Engineer: Which surface of the target does the binder cover?

Analyst: A glutamate-rich patch of helices and adjoining loops on the molybdopterin synthase sulfur carrier subunit from Puniceicoccus. All structures and binding outcomes here are computed predictions, with nothing measured in an assay.

Engineer: The target sequence is: MNTVTILYFGLLKEEAGVTEETISTELTTVSALYHNRATEHEISFPENSLKFARNEVFCDQHERINHGDTVAFMPPMAGG

The starting binder is an antibody Fv: VH: EVQLVQSGPELKKPGASVKVSCKASGYTFTLGVMNWVRQAPGQGLEWMGWIISFTGEPTYADDFKGRFVFSLDTSVSTAYLQISSLKAEDTAVYYCERKKNTRNWGQGTLVTVSS VL: DIQVTQSPSSLSASVGDRVTITCITSTDKDVIINWYQQKPGKVPKLLISGSSKLEPGVPSRFSGSGSGTDFTLTISSLQPEDVATYYCLQTSTPPKTFGQGTKVEIK

Co-folded model of the target and the binder:
């Protein structure tokens, strides 16, 4: 089990209903973490439309997550 | 204020089809998902599945794979449930429901299937 | 799929009694339970989200607790307006799963 802090930006804050949350999880990738959070919060944005950061450094969805990490989910740019 | 307004009650014969509508207002329709929930008379609640508003991609619970189809029309902010080849056991109230700050429910649509 | 078993199926209690309704899940991994109240002829109303968060406008006599596989809705002092059927919902993993419901009546 790892403790991970998740930050939601833009419209993801609206959909999740929170700006930040901390969870304990056995998930090991940003992709798996996003799918888990999107399911619980019923978030509409597909993974491939987002940008991610781990510990304030941009990363892709395959980035591995570790205990104490902060992971940011950032919505798509303007233009639908 | 979020509102989900469903179409009126339906009386159908076995073998017919029905399309229940759920018109949304008070939020950006393409955000989140729309859930569908069934309740047969005198029975409990059953989660039928959901449809992702942004992509239109549905997910169905096992008992609802086949004759049940979720769809959207974003130009009128409306979700649809279509049931084909109606059976007597499809008689139920059908709810649309979505999360926006809290859980918001449509008023329910009674579909009665009777010969 | 996550199975959810709700008990009891019905109960009868006096005004002021403490009432407890239980849901047991088939897994202890990342389970989140919501609790709903449904009065006859009405739409369901969310009482508790995230297993323990009291929803705005819900009386404080309602509480949710639990972890692992065991989740509980408690009404600390039953009131006449609490006559309803109560449902738990596993909402962390599709397909979402409702409990069978508990009908609460006043003696």
């Amino acid at each position: 089990m790892n403790t991970v802090t998740i930050l939601y930006f833009g419209l993801l804050k609206e959909e999740a209903g929170v700006t930040e949350e901390t969870i304990s999880t056995e998930l090991t990738t940003v992709s798996a973490l996003y799918h888990n959070r999107a399911t619980e919060h019923e978030i509409s944005f597909p993974e491939n439309s987002l940008k991610f950061a781990r510990n304030e450094v941009f990363c892709d969805q395959h980035e591995r997550i570790n205990h104490g990490d902060t992971v940011a989910f950032m919505p798509p740019m303007a233009g639908g | 204020e979020v509102q989900l307004v469903q179409s009126g009650p339906e009386l159908k014969k076995p073998g017919a089809s029905v399309k229940v509508s759920c018109k949304a207002s008070g939020y950006t329709f393409t955000l989140g998902v729309m859930n569908w929930v069934r309740q047969a008379p005198g029975q409990g609640l059953e989660w039928m599945g959901w449809i992702i508003s942004f992509t239109g991609e549905p997910t169905y619970a096992d008992d609802f794979k086949g004759r049940f189809v979720f769809s959207l029309d974003t130009s009128v902010s409306t979700a649809y449930l279509q049931i084909s080849s109606l059976k007597a056991e499809d008689t139920a109230v059908y709810y649309c429901e979505r999360k926006k700050n809290t859980r918001n429910w449509g008023q329910g649509t009674l579909v009665t299937v009777s010969s | 799929d996550i199975q959810v078993t709700q008990s009891p199926s019905s109960l009868s209690a006096s005004v002021g009694d403490r009432v407890t309704i239980t849901c047991i899940t088939s897994t202890d991994k990342d389970v989140i339970i919501n609790w709903y109240q449904q009065k006859p002829g009405k739409v369901p109303k969310l009482l508790i989200s995230g297993s323990s968060k009291l929803e705005p406008g819900v009386p404080s006599r309602f509480s949710g607790s639990g972890s692992g596989t065991d989740f509980t809705l408690t009404i600390s002092s039953l009131q006449p307006e609490d006559v309803a059927t109560y449902y738990c919902l596993q909402t962390s993993t599709p397909p979402k799963t409702f409990g069978q419901g508990t009908k609460v009546e006043i003696k």

Numbering is sequential along each chain. Binder residues carry HC or LC, for heavy or light chain, and unprefixed residues are the target's. Each mutant is made from the best design so far, the incumbent, and compared with it.

Take HC I52→N/LC T93→K. HC I52, in CDR-H2, rests against S44, while LC T93, in CDR-L3, grazes T39. Would the complex be more or less stable?

Analyst: Much more stable, by prediction, so this becomes the incumbent. HC N52 keeps the S44 contact and adds a hydrogen bond to its backbone, and HC F54 now meets F45. LC K93 still only grazes T39. An amide plausibly suits this loop's exposed backbone better than a hydrocarbon, though neither mutation is tested alone.

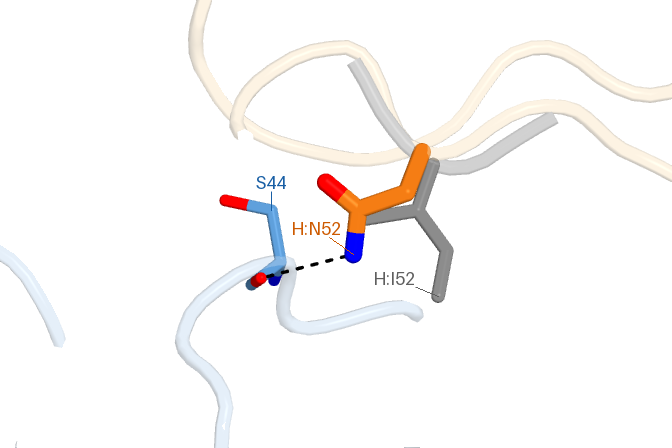
HC I52→N beside S44, with the old side chain gray, the new one orange and target residues blue. Throughout, dashed lines are the polar contacts of just the one model drawn; only those that persist from model to model count as bonds in the text.

Engineer: HC R103, in CDR-H3, forms a salt bridge with E42, and LC G50, in CDR-L2, brushes E40. What happens to binding with HC R103→F/LC G50→Y?

Analyst: Predicted binding deteriorates sharply. LC Y50 lies against E40, but HC F103 finds no steady partner, and HC K99 shifts its hydrogen bond from the A16 backbone to that of E40. Removing a positive charge beside E42 is the likely cost.

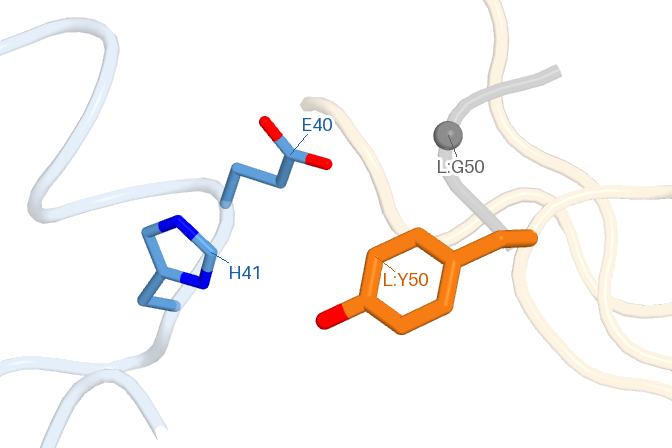
LC G50→Y with E40 and H41.

Engineer: HC L31, in CDR-H1, touches E15 and F45, HC T55 touches P46, and HC R103 pairs with E42. Is the interaction likely to be reinforced by HC L31→D/HC T55→F/HC R103→T?

Analyst: No, it is predicted to be badly undermined. The mutant cannot be placed reliably, so its contacts are unknown. Putting a carboxylate near E15 while removing a partner of E42 could both hurt on this acidic surface.

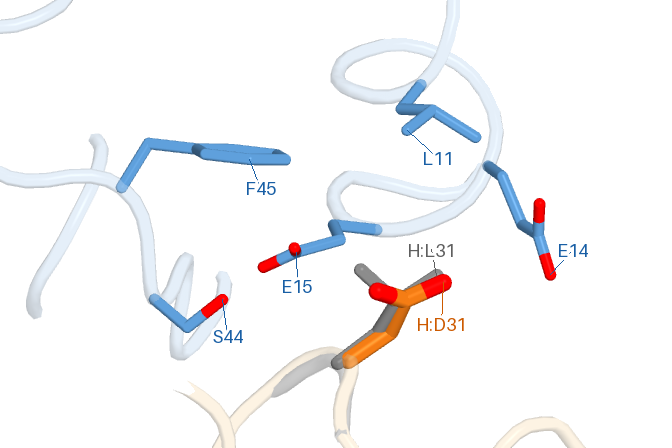
HC L31→D, laid onto the incumbent's pose, with L11, E14, E15, S44 and F45.

Engineer: HC F54 covers S44, F45 and P46. LC D30, in CDR-L1, hydrogen-bonds to T25 and the E26 backbone and touches L27, close to E26's negative charge. LC P94 meets T39. Is HC F54→Y/LC D30→E/LC P94→L a gain, a loss or neutral?

Analyst: A predicted gain, and all three mutations carry forward. HC Y54 covers the same loop, LC L94 keeps the T39 contact, and LC E30 has no steady partner. HC L31 also reaches L11, while HC K99 leaves H41. Relief of repulsion with E26 may help, but the credit cannot be divided.

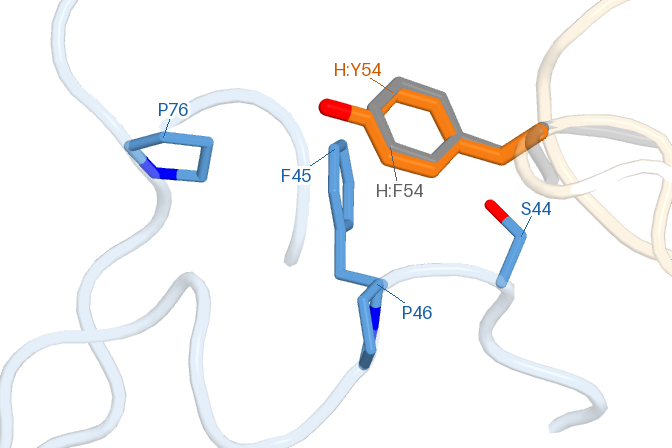
HC F54→Y with S44, F45, P46 and P76.

Engineer: HC N35 hydrogen-bonds to E42, HC W50 lies against T39 and E42, and LC I32 against E40. Is HC N35→D/HC W50→L/LC I32→V harmful or helpful?

Analyst: Very harmful in the prediction, which yields no trustworthy arrangement of the complex. Aspartate would replace a hydrogen-bond donor with a charge that repels E42, and the smaller side chains would probably leave gaps.

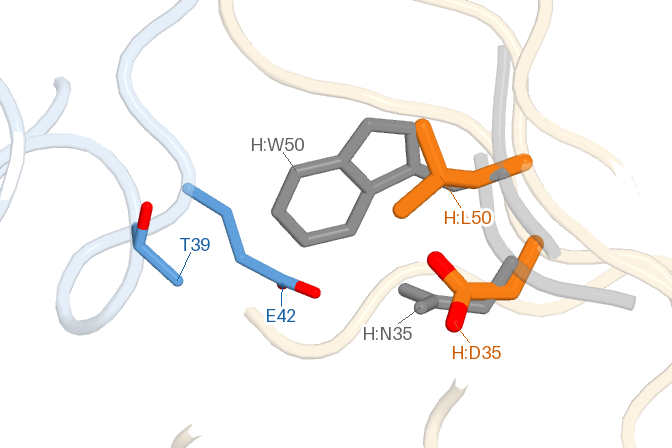
HC W50→L and HC N35→D with T39 and E42.

Engineer: HC T30 skims S44, and the HC G32 backbone hydrogen-bonds to E15 and S44. How does HC T30→A/HC G32→L bind compared with the incumbent?

Analyst: Far more weakly, as modelled. HC A30 has no steady contact, yet HC L32 keeps the backbone bonds and presses against E15, and HC K99 gains a bond to the E15 backbone. These contacts don't explain the drop. Perhaps the loop needs glycine's small size or flexibility.

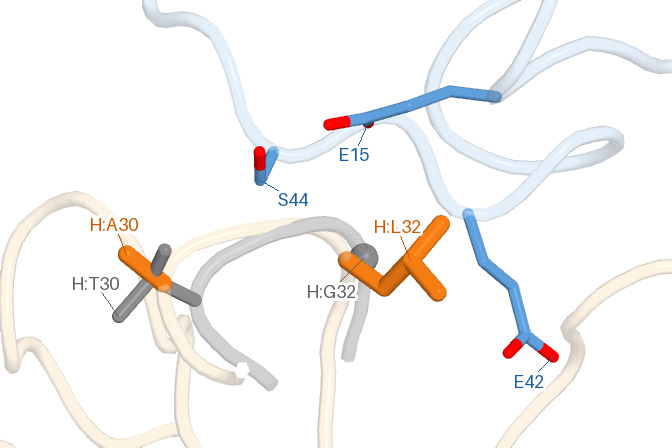
HC G32→L and HC T30→A with E15, E42 and S44.

Engineer: Besides HC T30 skimming S44, HC K99 in CDR-H3 hydrogen-bonds to the A16 backbone. Would HC T30→K/HC K99→R make the complex more or less stable?

Analyst: Less stable, by prediction. HC K30 still only skims S44, and HC R99 lies against E42 without the A16 bond. The charge at HC 99 is conserved, so lysine's compact tip may be what fits there.

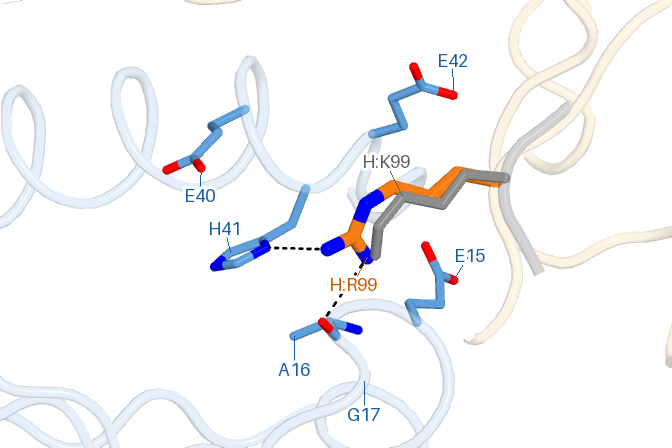
HC K99→R with E15, A16, G17, E40, H41 and E42.

Engineer: In CDR-L3, LC S92 brushes T39, LC L94 rests on it, and LC K96 forms a salt bridge with E42. What happens with LC S92→P/LC L94→P/LC K96→R?

Analyst: Binding is expected to deteriorate. LC R96 keeps the salt bridge, lies along E42 and bonds to the T39 backbone, and LC P92 meets T39 and E40. However, LC P94 only grazes T39, and HC K99 loses its A16 bond. The prolines may constrain the loop unfavorably, masking any benefit from arginine.

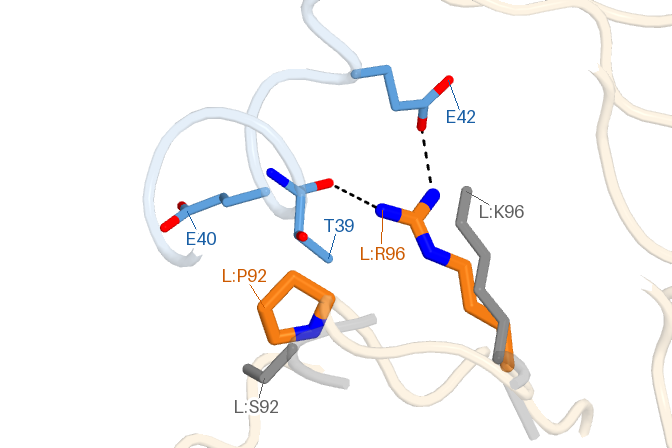
LC K96→R and LC S92→P with T39, E40 and E42.

Engineer: With HC K99 bonded to the A16 backbone and LC S92 just reaching T39, is HC K99→Y/LC S92→W likely to reinforce the interaction?

Analyst: No, the prediction has it severely undermined. HC Y99 lies against E42 and LC W92 against N36, but the A16 bond disappears. So do the HC L31 contact with L11, the HC G32 bond to E15 and the HC K100 salt bridge with E14. The bulky rings may pry the heavy chain away from that helix.

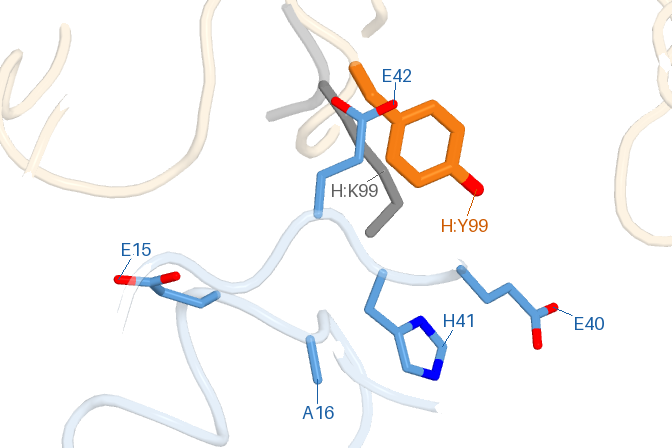
HC K99→Y with E15, A16, E40, H41 and E42.

Engineer: HC W50 sits against T39 and E42, and HC Y54 spans S44, F45 and P46. How would you label HC W50→T/HC Y54→N?

Analyst: A predicted loss. HC T50 makes no lasting contact and HC N54 keeps only S44, although HC K99 gains a hydrogen bond to H41. Small polar side chains probably cannot cover the surface that the rings do.

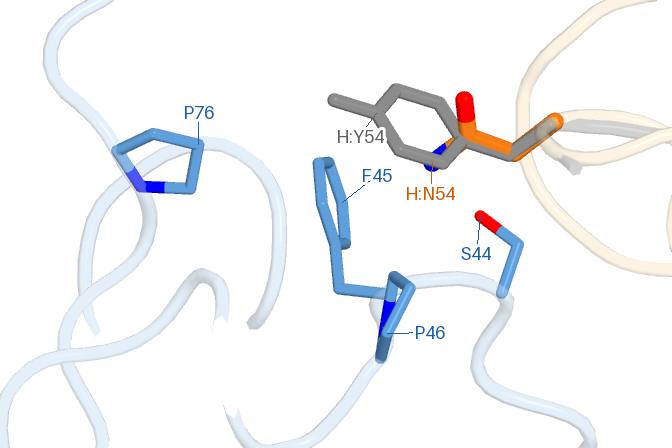
HC Y54→N with S44, F45, P46 and P76.

Engineer: HC T55 touches P46, HC R103 pairs with E42, and LC L94 rests on T39. Does HC T55→A/HC R103→Y/LC L94→A harm or help the complex?

Analyst: It is predicted to harm it greatly. HC A55 and HC Y103 have no steady partners, and LC A94 scarcely reaches T39. HC L31 also loses L11 and F45, and HC K99 loses A16. The missing salt bridge is again a suspect, alongside the thinner packing.

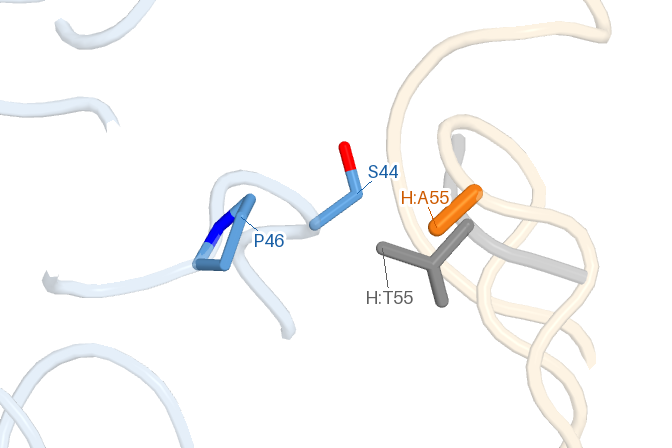
HC T55→A with S44 and P46.

Engineer: HC V33 lies against E42, while LC S92 brushes T39 and LC L94 rests on it. How does HC V33→Y/LC S92→G/LC L94→F compare with the incumbent?

Analyst: It is expected to bind more weakly. HC Y33 reaches both E42 and S44, and LC G92 still brushes T39, but LC F94 loses its hold there. HC K99 trades the A16 bond for contact with H41. The rings may fit these spots less well than the branched side chains.

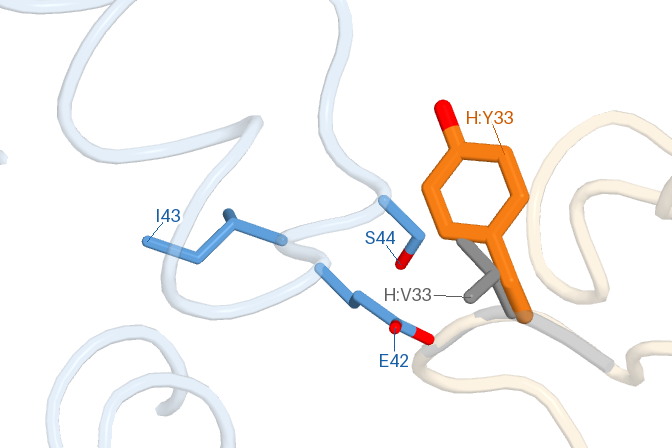
HC V33→Y with E42, I43 and S44.

Engineer: HC T55 meets P46, HC K99 bonds to the A16 backbone, and HC R103 pairs with E42. Is the complex more or less stable with HC T55→F/HC K99→Y/HC R103→V?

Analyst: Much less stable, by prediction, with no dependable binding geometry. Stripping two positive charges from CDR-H3 probably leaves it poorly matched to the acidic patch.

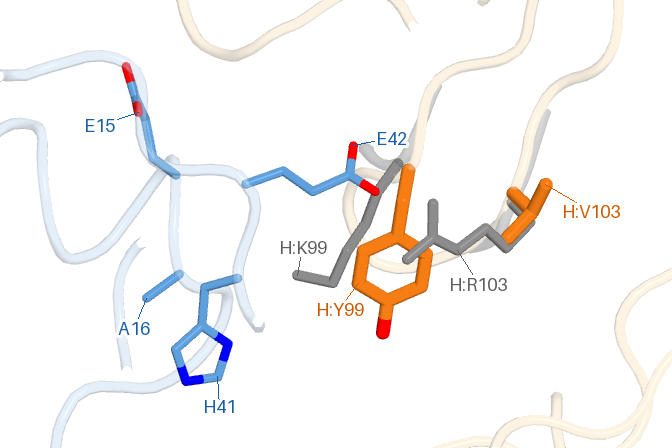
HC K99→Y and HC R103→V with E15, A16, H41 and E42.

Engineer: HC K100 forms a salt bridge with E14, and LC K96 with E42. What happens to binding with HC K100→Q/LC K96→R?

Analyst: Predicted binding improves, making this the incumbent. HC Q100 has no steady contact. LC R96 keeps its salt bridge, lies along E42 and bonds to the E40 backbone. HC K99 adds hydrogen bonds to H41, and the LC S92 backbone bonds to E40. Arginine's broad tip may organize this network, which suggests the prolines are the trouble in the earlier LC R96 mutant, though glutamine could contribute here too.

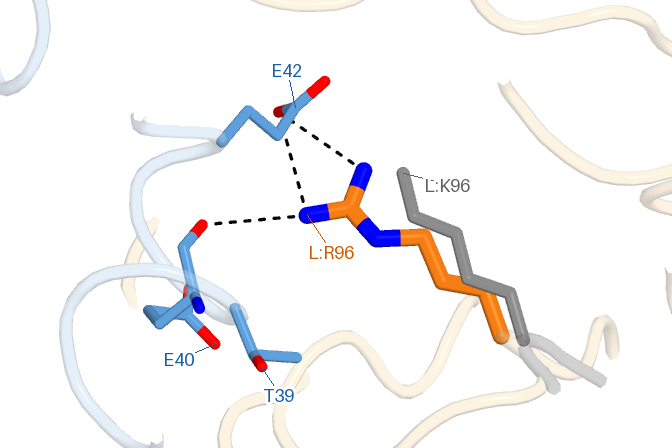
LC K96→R with T39, E40 and E42.

Engineer: HC L31 touches L11, E15 and F45, and LC I32 lies against E40. Is HC L31→M/LC I32→D likely to reinforce the interaction?

Analyst: No, predicted binding stays about level, so the incumbent stands. HC M31 keeps L11 and E15 but not F45, and HC K99 loses its bond to the H41 side chain. LC D32 still touches E40 despite their like charges. The contacts don't explain why this costs so little.

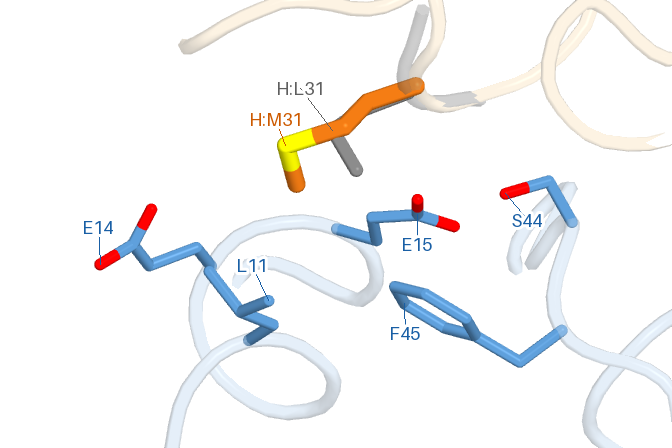
HC L31→M with L11, E14, E15, S44 and F45.

Engineer: In CDR-L1, LC K29 forms a salt bridge with E26, and LC I32 touches E40. Is LC K29→F/LC I32→Y a gain, a loss or neutral?

Analyst: Neutral in the prediction, so neither mutation is kept. LC F29 lies against E26 and L27, LC Y32 against R37 and E40, and LC E30 bonds to T25 and the E26 backbone. The salt bridge goes, as do the bonds from LC T91 and LC S92 to E40. The gains and losses plausibly cancel.

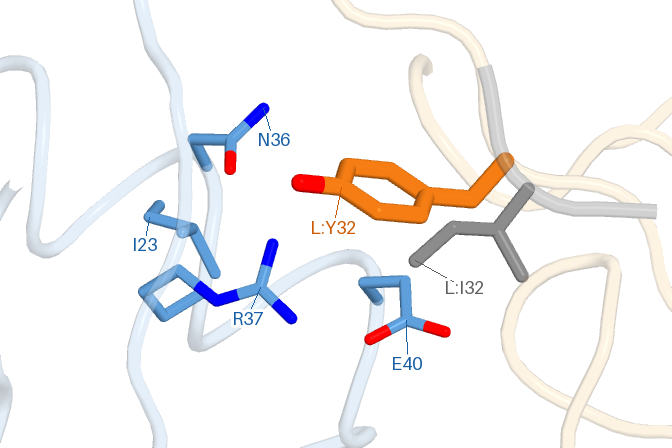
LC I32→Y with I23, N36, R37 and E40.

Engineer: Which design comes out best overall?

Analyst: The one carrying HC I52→N/HC F54→Y/HC K100→Q/LC D30→E/LC T93→K/LC P94→L/LC K96→R. It is predicted to bind far better than the start, with a confidently modelled interface.

Its sequence is: VH: EVQLVQSGPELKKPGASVKVSCKASGYTFTLGVMNWVRQAPGQGLEWMGWINSYTGEPTYADDFKGRFVFSLDTSVSTAYLQISSLKAEDTAVYYCERKQNTRNWGQGTLVTVSS VL: DIQVTQSPSSLSASVGDRVTITCITSTDKEVIINWYQQKPGKVPKLLISGSSKLEPGVPSRFSGSGSGTDFTLTISSLQPEDVATYYCLQTSKLPRTFGQGTKVEIK

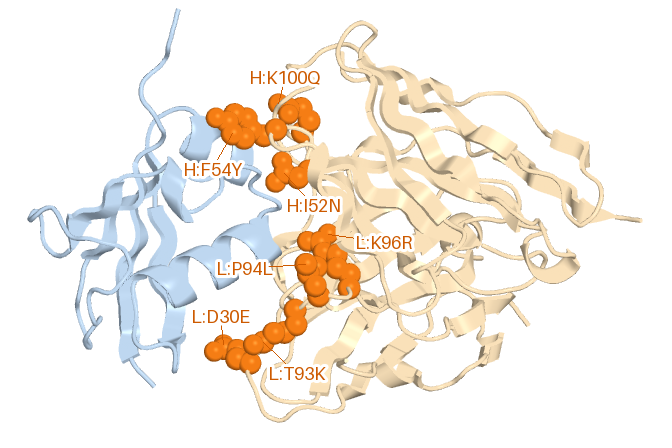
The whole final complex, target pale blue and binder pale orange, with side chains that differ from the start as orange spheres.

Engineer: What does this target want from a binder?

Analyst: Every mutant combines mutations, so preferences at single positions are inferences. The predictions favor surrounding E42 with positive charges and hydrogen-bond donors, namely HC R103, LC R96 and HC N35, flanked by HC V33 and HC W50. Every mutant lacking HC R103 fares far worse.

Along the S44 to P46 loop, they favor an amide at HC 52, an aromatic ring at HC 54 and threonine at HC 55. Near E15, they favor a hydrophobic side chain at HC 31 and glycine at HC 32. Lysine suits HC 99, reaching A16 and H41, and leucine suits LC 94, against T39. The E14 salt bridge looks dispensable, and LC 29 and LC 32 appear tolerant.

The predictions argue against acids at HC 31 or HC 35, shrinking HC W50 or HC Y54, prolines at LC 92 and LC 94 together, and added bulk at HC 32, HC 33 or HC 99.